# Editing a minibinder against a polymer-forming cytoskeletal protein

The starting design was a 74-residue minibinder directed at a polymer-forming cytoskeletal protein, or possibly one domain of it. All structures and binding effects described here were computed, not measured in a laboratory.

Target sequence: MGKRTDFSKFDKIETVLQPGTVLDGTLKFKKPLKIRGNFSGEIDSEAVLYVDEGAEIKADINARIVIISGRVTGNVTASERIEILSGGKVRGDLIASKVRIADEVEFSGQCRMIKDPETLDIFSAGVDKLKEIARSI

Starting binder: GLKLIFKDENGKEIEVIRPDDDGINEEELEDYLKKFVKIKVKVNSPFTLIFKLGSKKYEATVEEDGSVKVRELN

Predicted complex (target, then binder):
Amino acid sequence: MGKRTDFSKFDKIETVLQPGTVLDGTLKFKKPLKIRGNFSGEIDSEAVLYVDEGAEIKADINARIVIISGRVTGNVTASERIEILSGGKVRGDLIASKVRIADEVEFSGQCRMIKDPETLDIFSAGVDKLKEIARSI
Amino acid sequence: GLKLIFKDENGKEIEVIRPDDDGINEEELEDYLKKFVKIKVKVNSPFTLIFKLGSKKYEATVEEDGSVKVRELN
Repeated sequence: MGKRTDFSKFDKIETVLQPGTVLDGTLKFKKPLKIRGNFSGEIDSEAVLYVDEGAEIKADINARIVIISGRVTGNVTASERIEILSGGKVRGDLIASKVRIADEVEFSGQCRMIKDPETLDIFSAGVDKLKEIARSI
Repeated sequence: GLKLIFKDENGKEIEVIRPDDDGINEEELEDYLKKFVKIKVKVNSPFTLIFKLGSKKYEATVEEDGSVKVRELN
């Protein structure tokens, strides 16, 4: 009985900015953080950033891993990987060692992979080709 | 700018800090941010928010227990 609680108990390992938050500035964190509200400015981290469905981010993002189900406008740089999950909407450039883009994603921008032993030229690729490359990882 | 909005017990939104507010001191800002965090943030680990309020720039650090420390930057 107690193991079926509200969604917030499933999030207890990460800090969560709840729906209805509206923040503007520079956000820094070193442990997993999830945004369910609205944020603008800059995000700078060594950890995992989750952008949940319904969230709207207008920021340049630097993190280790960025997982996007909501809307992001701005450039996303991840030292390890970027995943755009179904329903995600991104406008801006993606820079990461690995990029995974699910079906039903709206992406507008360029994607550049770094530190891949099998170097890929992603600046000549369209959105469909980028999705194919991301899935093969 | 930072803009903080709280709700009273009836769910009515009350704005407590406006982006142009130069009149708030650090102690007042800590109190308001602590209330905001209690309502709008599930805190599991420390994080930092850097923002402008009026002509001043602030650093707010939120600790694991939800406490807030604010200092003016410059």

The binder's third strand ran alongside the target, with T48 and I50 making backbone hydrogen bonds to target K28 and T26. Binder F47 rested against target T15, L27, F29 and L33, and binder L49 against target L23 and L27. The binder's first helix and the following loop, from F36 to S45, covered much of the target from K12 to L23.

A script chose the edits. Each step was applied to, and compared with, the best design so far, called the parent sequence. Edits always refer to binder positions.

## Step 1: K42Y/P46R

In a word, the prediction for K42Y/P46R was worse, and by a wide margin. In the binder's loop, Y42 kept the lysine's backbone hydrogen bond and side-chain contact with target V16. R46, like the proline, only grazed target F29. These unchanged contacts did not explain the loss, and the starting design remained the parent sequence.

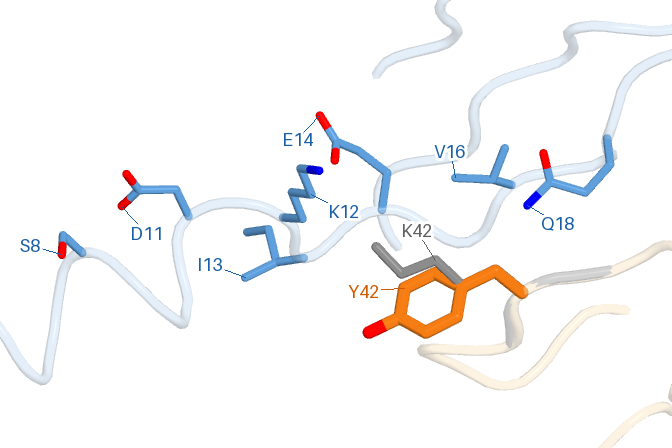
K42Y near target E14, V16 and Q18, with the old side chain in gray, the new one in orange and target residues in blue. Only one of the repeated predictions is pictured each time, with dashes for its possible hydrogen bonds; the text follows the consensus of the predictions, so the two can differ.

## Step 2: I5A/K40G

The I5A/K40G variant was predicted to associate with the target more readily than the parent sequence. In the first strand, I5 had made no lasting contact, whereas A5 formed a backbone hydrogen bond with target V22. In the helix, G40 kept the backbone bond to target Q18 but gave up the lysine's contacts with target P19 and T21. Binder G1 also lost its bond to target D24.

Smaller side chains may have let the first strand approach the target, though neither edit could be credited alone. Both were carried forward.

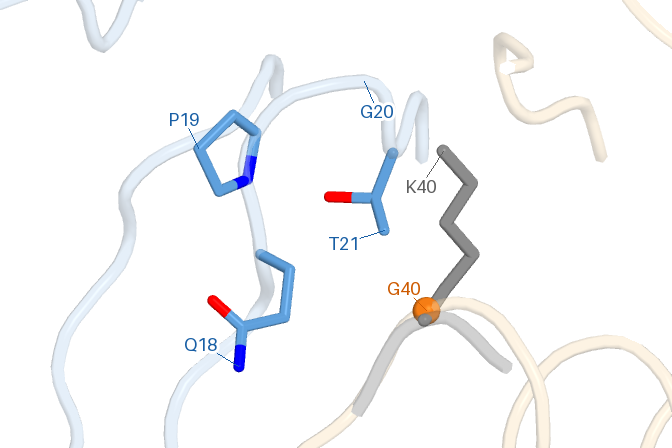
K40G beside target Q18, P19, G20 and T21.

## Step 3: L33F/T48I

With L33F/T48I, the modelled interaction was essentially undisturbed. In the binder's helix, F33 just reached target L23, where leucine had made no regular contact. I48 preserved the bond to target K28, which used the backbone and so did not require threonine. Binder N44 shifted a hydrogen bond from target I13 to E14. The parent sequence was retained.

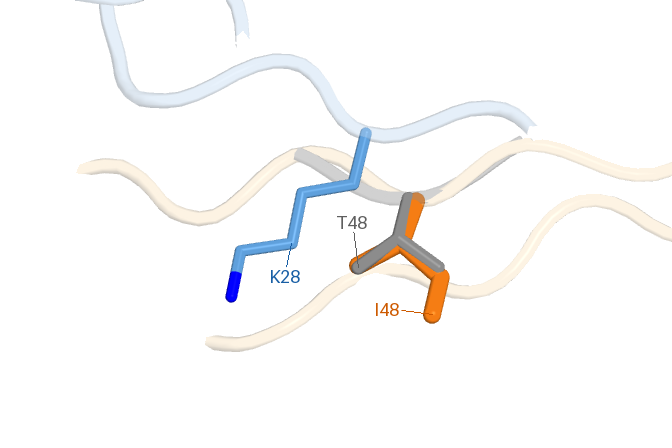
T48I next to target K28.

## Step 4: F47L/I50G

The binder was modified through F47L/I50G, and its predicted affinity fell sharply. F47 had filled a largely hydrophobic patch formed by target T15, L27, F29 and L33, which the smaller leucine only skimmed. G50 kept the backbone bond to target T26 but lost the isoleucine's contact with target K28. Both edits removed nonpolar surface from the third strand, and glycine also tends to destabilize strands, so either could have contributed. Neither was kept.

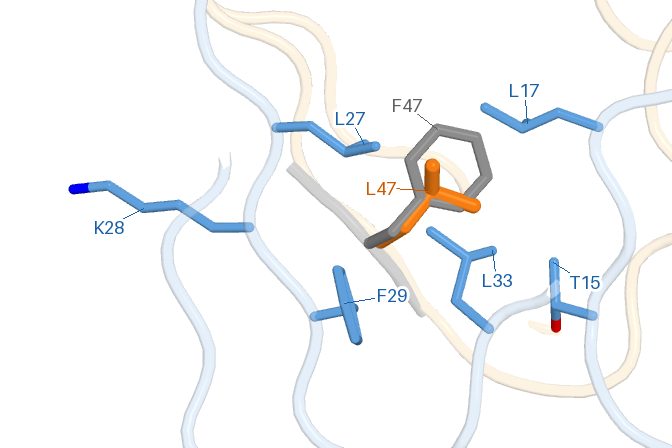
F47L among target T15, L27, F29 and L33.

## Step 5: F6W/K42H

With F6W/K42H in place, the binder was expected to bind about as well as before. In the first strand, the larger ring of W6 lay against target G20 instead of T21. H42 reproduced both of the lysine's contacts with target V16, suggesting that this position did not strictly need lysine. The parent sequence stayed as it was.

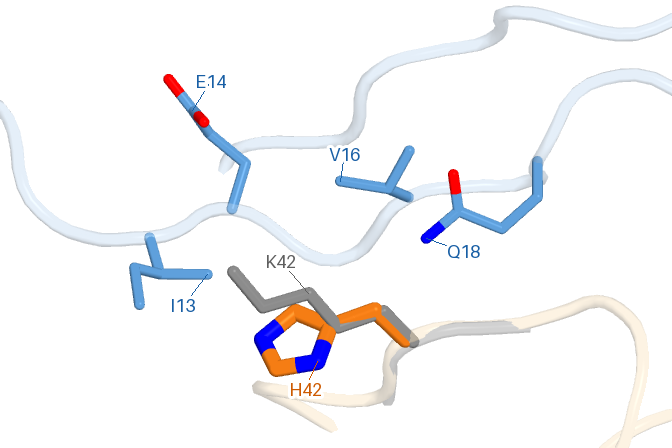
K42H near target I13, E14, V16 and Q18.

## Step 6: F47N/I50L

For F47N/I50L, the computed verdict was much worse. The variant could not be placed reliably on the target, so its contacts were unknown. Asparagine offered a small polar amide to a patch that had held a phenyl ring, a likely mismatch. Leucine at position 50 was a milder change, but its share could not be separated. The pair was discarded.

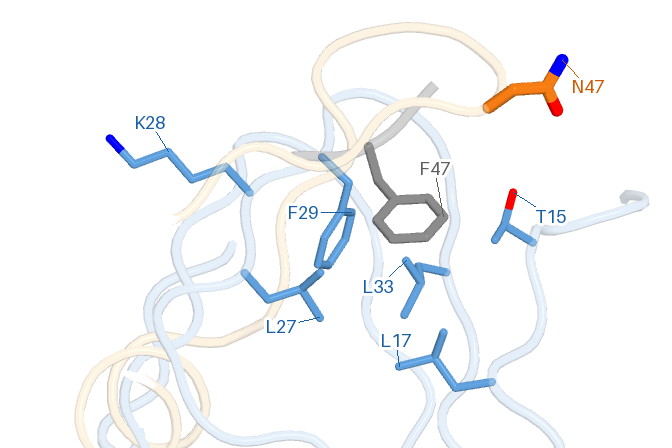
F47N, overlaid on the parent sequence's pose, among target T15, L27, F29 and L33.

## Step 7: A5Y/F47H

The A5Y/F47H variant was predicted to associate far less readily, and it was dropped. No dependable binding arrangement emerged. Tyrosine added bulk where A5 had bonded to target V22, while histidine kept a ring at position 47 but made it smaller and more polar. Together with the leucine and asparagine variants, this suggested a need for a large nonpolar side chain there, although each had carried a second edit.

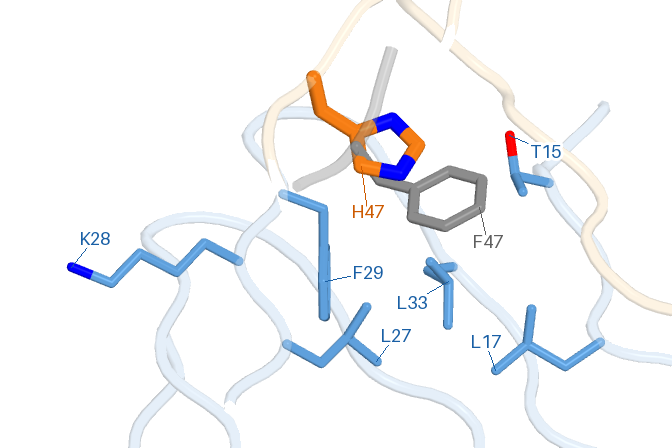
F47H, overlaid on the parent sequence's pose, facing target T15, L27, F29 and L33.

## Step 8: F6W/S45L

Under F6W/S45L, the predicted interaction was severely undermined, and the complex had no well-defined geometry. Binder F6 had touched target T21, while S45 had bonded through its backbone to target T15 and rested against K31. Because F6W had been tolerated in step 5, suspicion fell on S45L, whose larger, nonpolar side chain may have crowded the loop. The parent sequence stood.

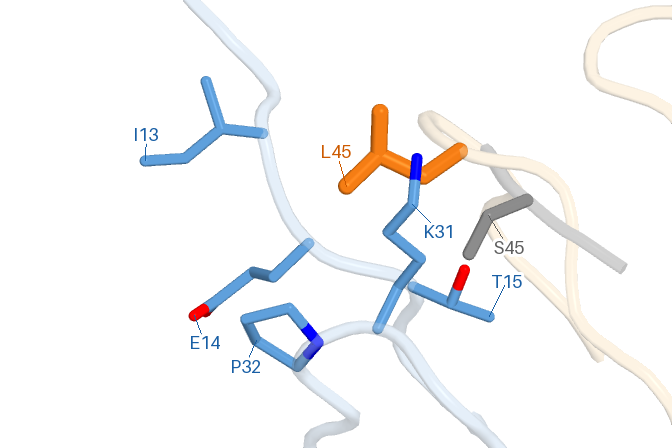
S45L near target E14, T15, K31 and P32.

## Step 9: F36H/V41A/T48L

F36H/V41A/T48L altered the helix, loop and third strand, and computed affinity fell steeply. Binder F36 had lain against target T21 and L23, but histidine held neither contact. V41 had sat against target L17, whereas alanine only brushed that area. L48 kept the backbone bond to target K28. The loss of two hydrophobic contacts was a plausible cause, and the edits were set aside.

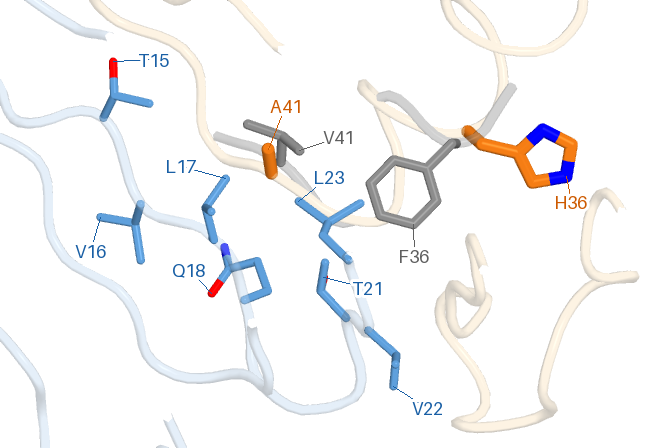
F36H and V41A near target V16, L17, Q18, T21 and L23.

## Step 10: N44S/P46S/E72R

With N44S/P46S/E72R in place, the binder was predicted to bind the target better. In the loop, N44 had touched target I13 and E14 and bonded to the I13 backbone. S44 instead touched target K12 and E14 and bonded to the E14 backbone, while keeping the backbone bond to target T15. S46 lost the proline's faint contact with target F29, and position 72, in the fifth strand, stayed clear of the target. Binder A5 and F36 both gained contact with target V22.

A smaller polar residue and the removal of a rigid proline may have helped the loop settle, but no edit was isolated. This variant became the parent sequence.

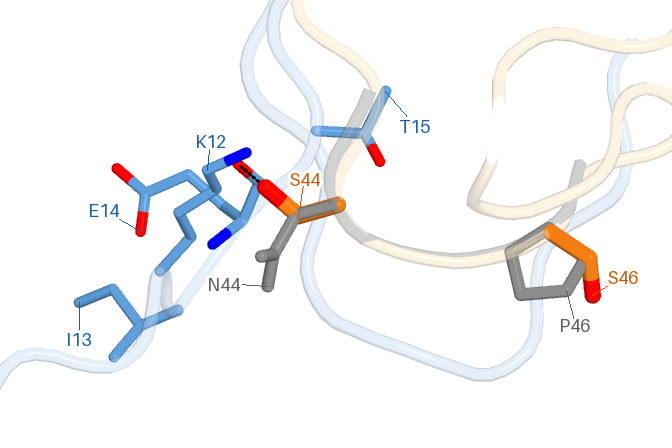
N44S and P46S, shown with target K12, I13, E14 and T15.

## Step 11: K42M/L49K

Summed up briefly, K42M/L49K was predicted to be far worse. The variant found no convincing position on the target and was not kept. Binder K42 had bonded to target V16 through its backbone, which methionine could in principle also do. L49 had rested against target L23 and G25, so placing a charge on that nonpolar surface seemed the likelier problem.

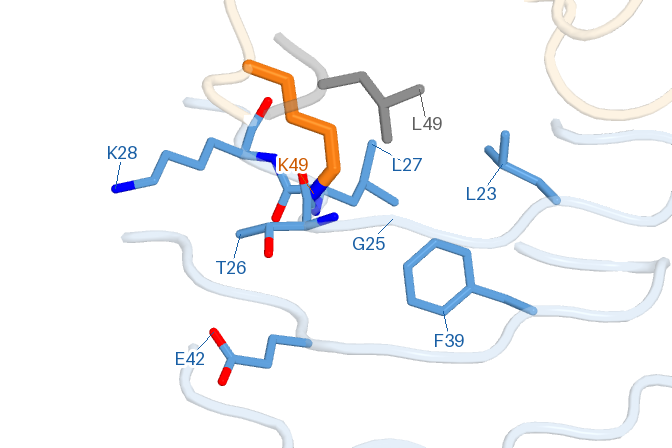
L49K, overlaid on the parent sequence's pose, near target L23, G25, T26 and L27.

## Step 12: E9K/Y32K/T48I

The E9K/Y32K/T48I variant was expected to associate less readily than the parent sequence. Neither binder position 9, in a loop, nor 32, in the helix, made lasting target contact before or after, and I48 kept the bond to target K28. Binder L4 gained target L23 while F36 lost target V22. The added positive charge might have mattered, but the contacts gave no clear cause. The edits were not adopted.

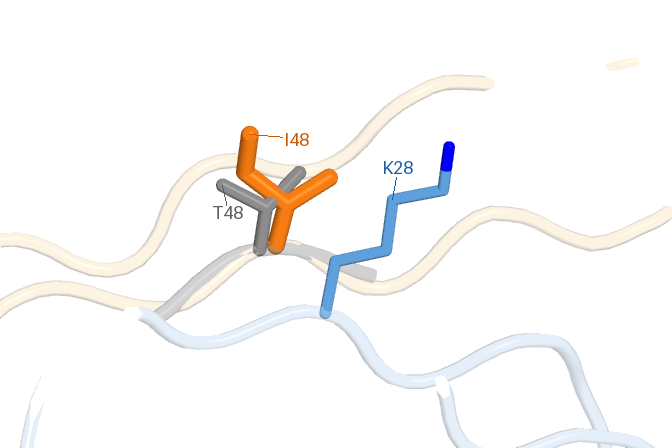
T48I alongside target K28.

## Step 13: L2P/V16E/T48I

Owing to L2P/V16E/T48I, the modelled interaction was weakened, and the parent sequence was retained. In the binder's loops, P2 grazed target D24 as leucine had, and position 16 remained off the interface. I48 still bonded to target K28. Elsewhere, binder L4 and F6 gained contacts, but F36, L49 and I50 lost theirs with target V22, L23 and K28, respectively. The effect may therefore have been an indirect shift in fit.

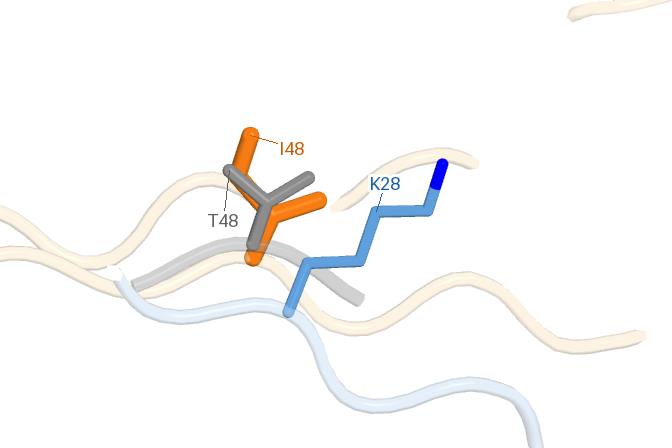
T48I and the neighboring target residue K28.

## Step 14: P19D/T48I

When the binder was modified through P19D/T48I, its predicted affinity fell. Binder loop position 19 made no regular target contact as either residue, and the bond from position 48 to target K28 survived. Only the contact of binder F36 with target V22 disappeared, which was little to account for the decline. Neither edit was carried forward.

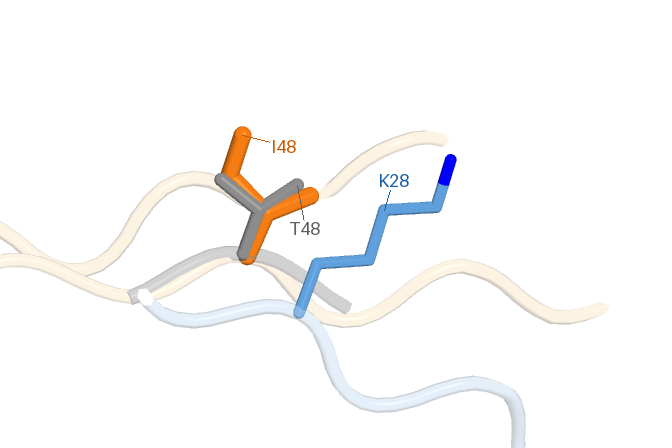
T48I opposite target K28.

## Step 15: F6A/L33F/T48I

With F6A/L33F/T48I in place, the binder was expected to bind less well, and the variant was passed over. A6 only skimmed target G20 and T21, where phenylalanine had rested firmly on T21. Binder F33 and I48 behaved as in step 3. Binder L4 gained target L23, but K7 and F36 lost target V22. Removing the ring at position 6 may have loosened this edge of the interface.

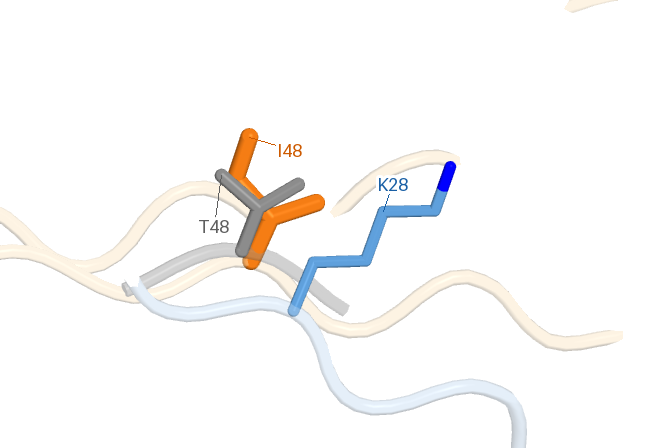
T48I shown with target K28.

## Step 16: E13I/T48I

In a word, the prediction for E13I/T48I was worse, so the parent sequence stood. In the binder's second strand, E13 had touched target V22. Isoleucine did not, despite being more hydrophobic, and binder K3, K7 and F36 lost V22 too. I48 kept its bond to target K28.

All five variants that added T48I to this parent sequence had declined and lost the contact between binder F36 and target V22. That made T48I suspect, although it was never tested alone and had been tolerated with L33F in step 3.

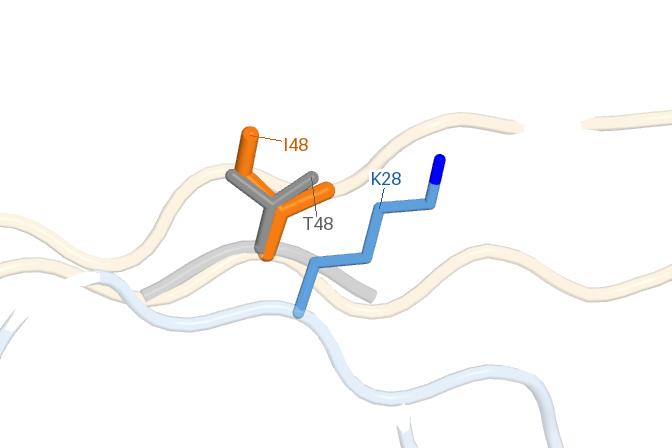
T48I close to target K28.

## Step 17: A5Y/F36S

The A5Y/F36S variant was predicted to associate less readily and was not kept. Binder Y5 preserved both of alanine's contacts with target V22, which pointed toward F47H as the larger problem in step 7. S36 lost the ring's contacts with target T21, V22 and L23. Binder K3, K7 and L49 also lost contacts, while L4 gained one. As with histidine in step 9, a smaller polar residue at position 36 apparently left this surface poorly covered.

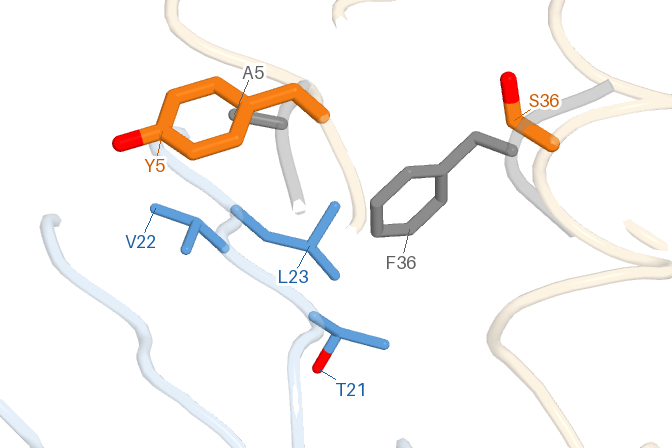
A5Y and F36S near target T21, V22 and L23.

## The resulting design

The best design came from step 10 and carried I5A/K40G/N44S/P46S/E72R. It was predicted to bind far better than the starting design, with a confidently modelled interface.

Final binder: GLKLAFKDENGKEIEVIRPDDDGINEEELEDYLKKFVKIGVKVSSSFTLIFKLGSKKYEATVEEDGSVKVRRLN

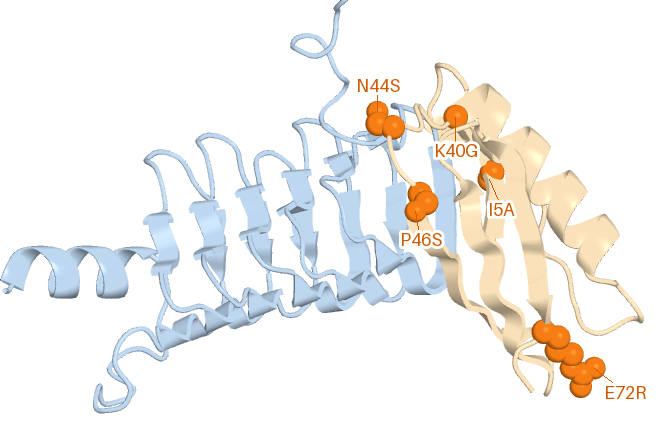
The whole final complex, with the target in pale blue, the binder in pale orange and the side chains changed from the start as orange spheres.

## What the target favored

The predictions favored a binder that paired its backbone with the target along three stretches. Binder K3, A5 and K7 bonded to target D24, V22 and G20; binder G40, K42, S44 and S45 to target Q18, V16 and T15; and binder T48 and I50 to target K28 and T26.

Hydrophobic side chains filled the space between these bonds. The best-supported choices were phenylalanine at binder position 47, against target T15, L27 and F29, and at position 36, against target T21 to L23. Binder V41, L49, I50 and an aromatic residue at position 6 also appeared worth keeping. Small residues suited binder positions 5 and 40, as did serines at 44 to 46, though position 5 could keep its contacts with a larger side chain.

The predictions argued against shrinking the hydrophobic side chains or making them polar, placing a charge at binder position 49 or bulk at 45, and, more tentatively, replacing T48 or E13 with isoleucine. Since every step combined edits, each of these preferences remained an inference.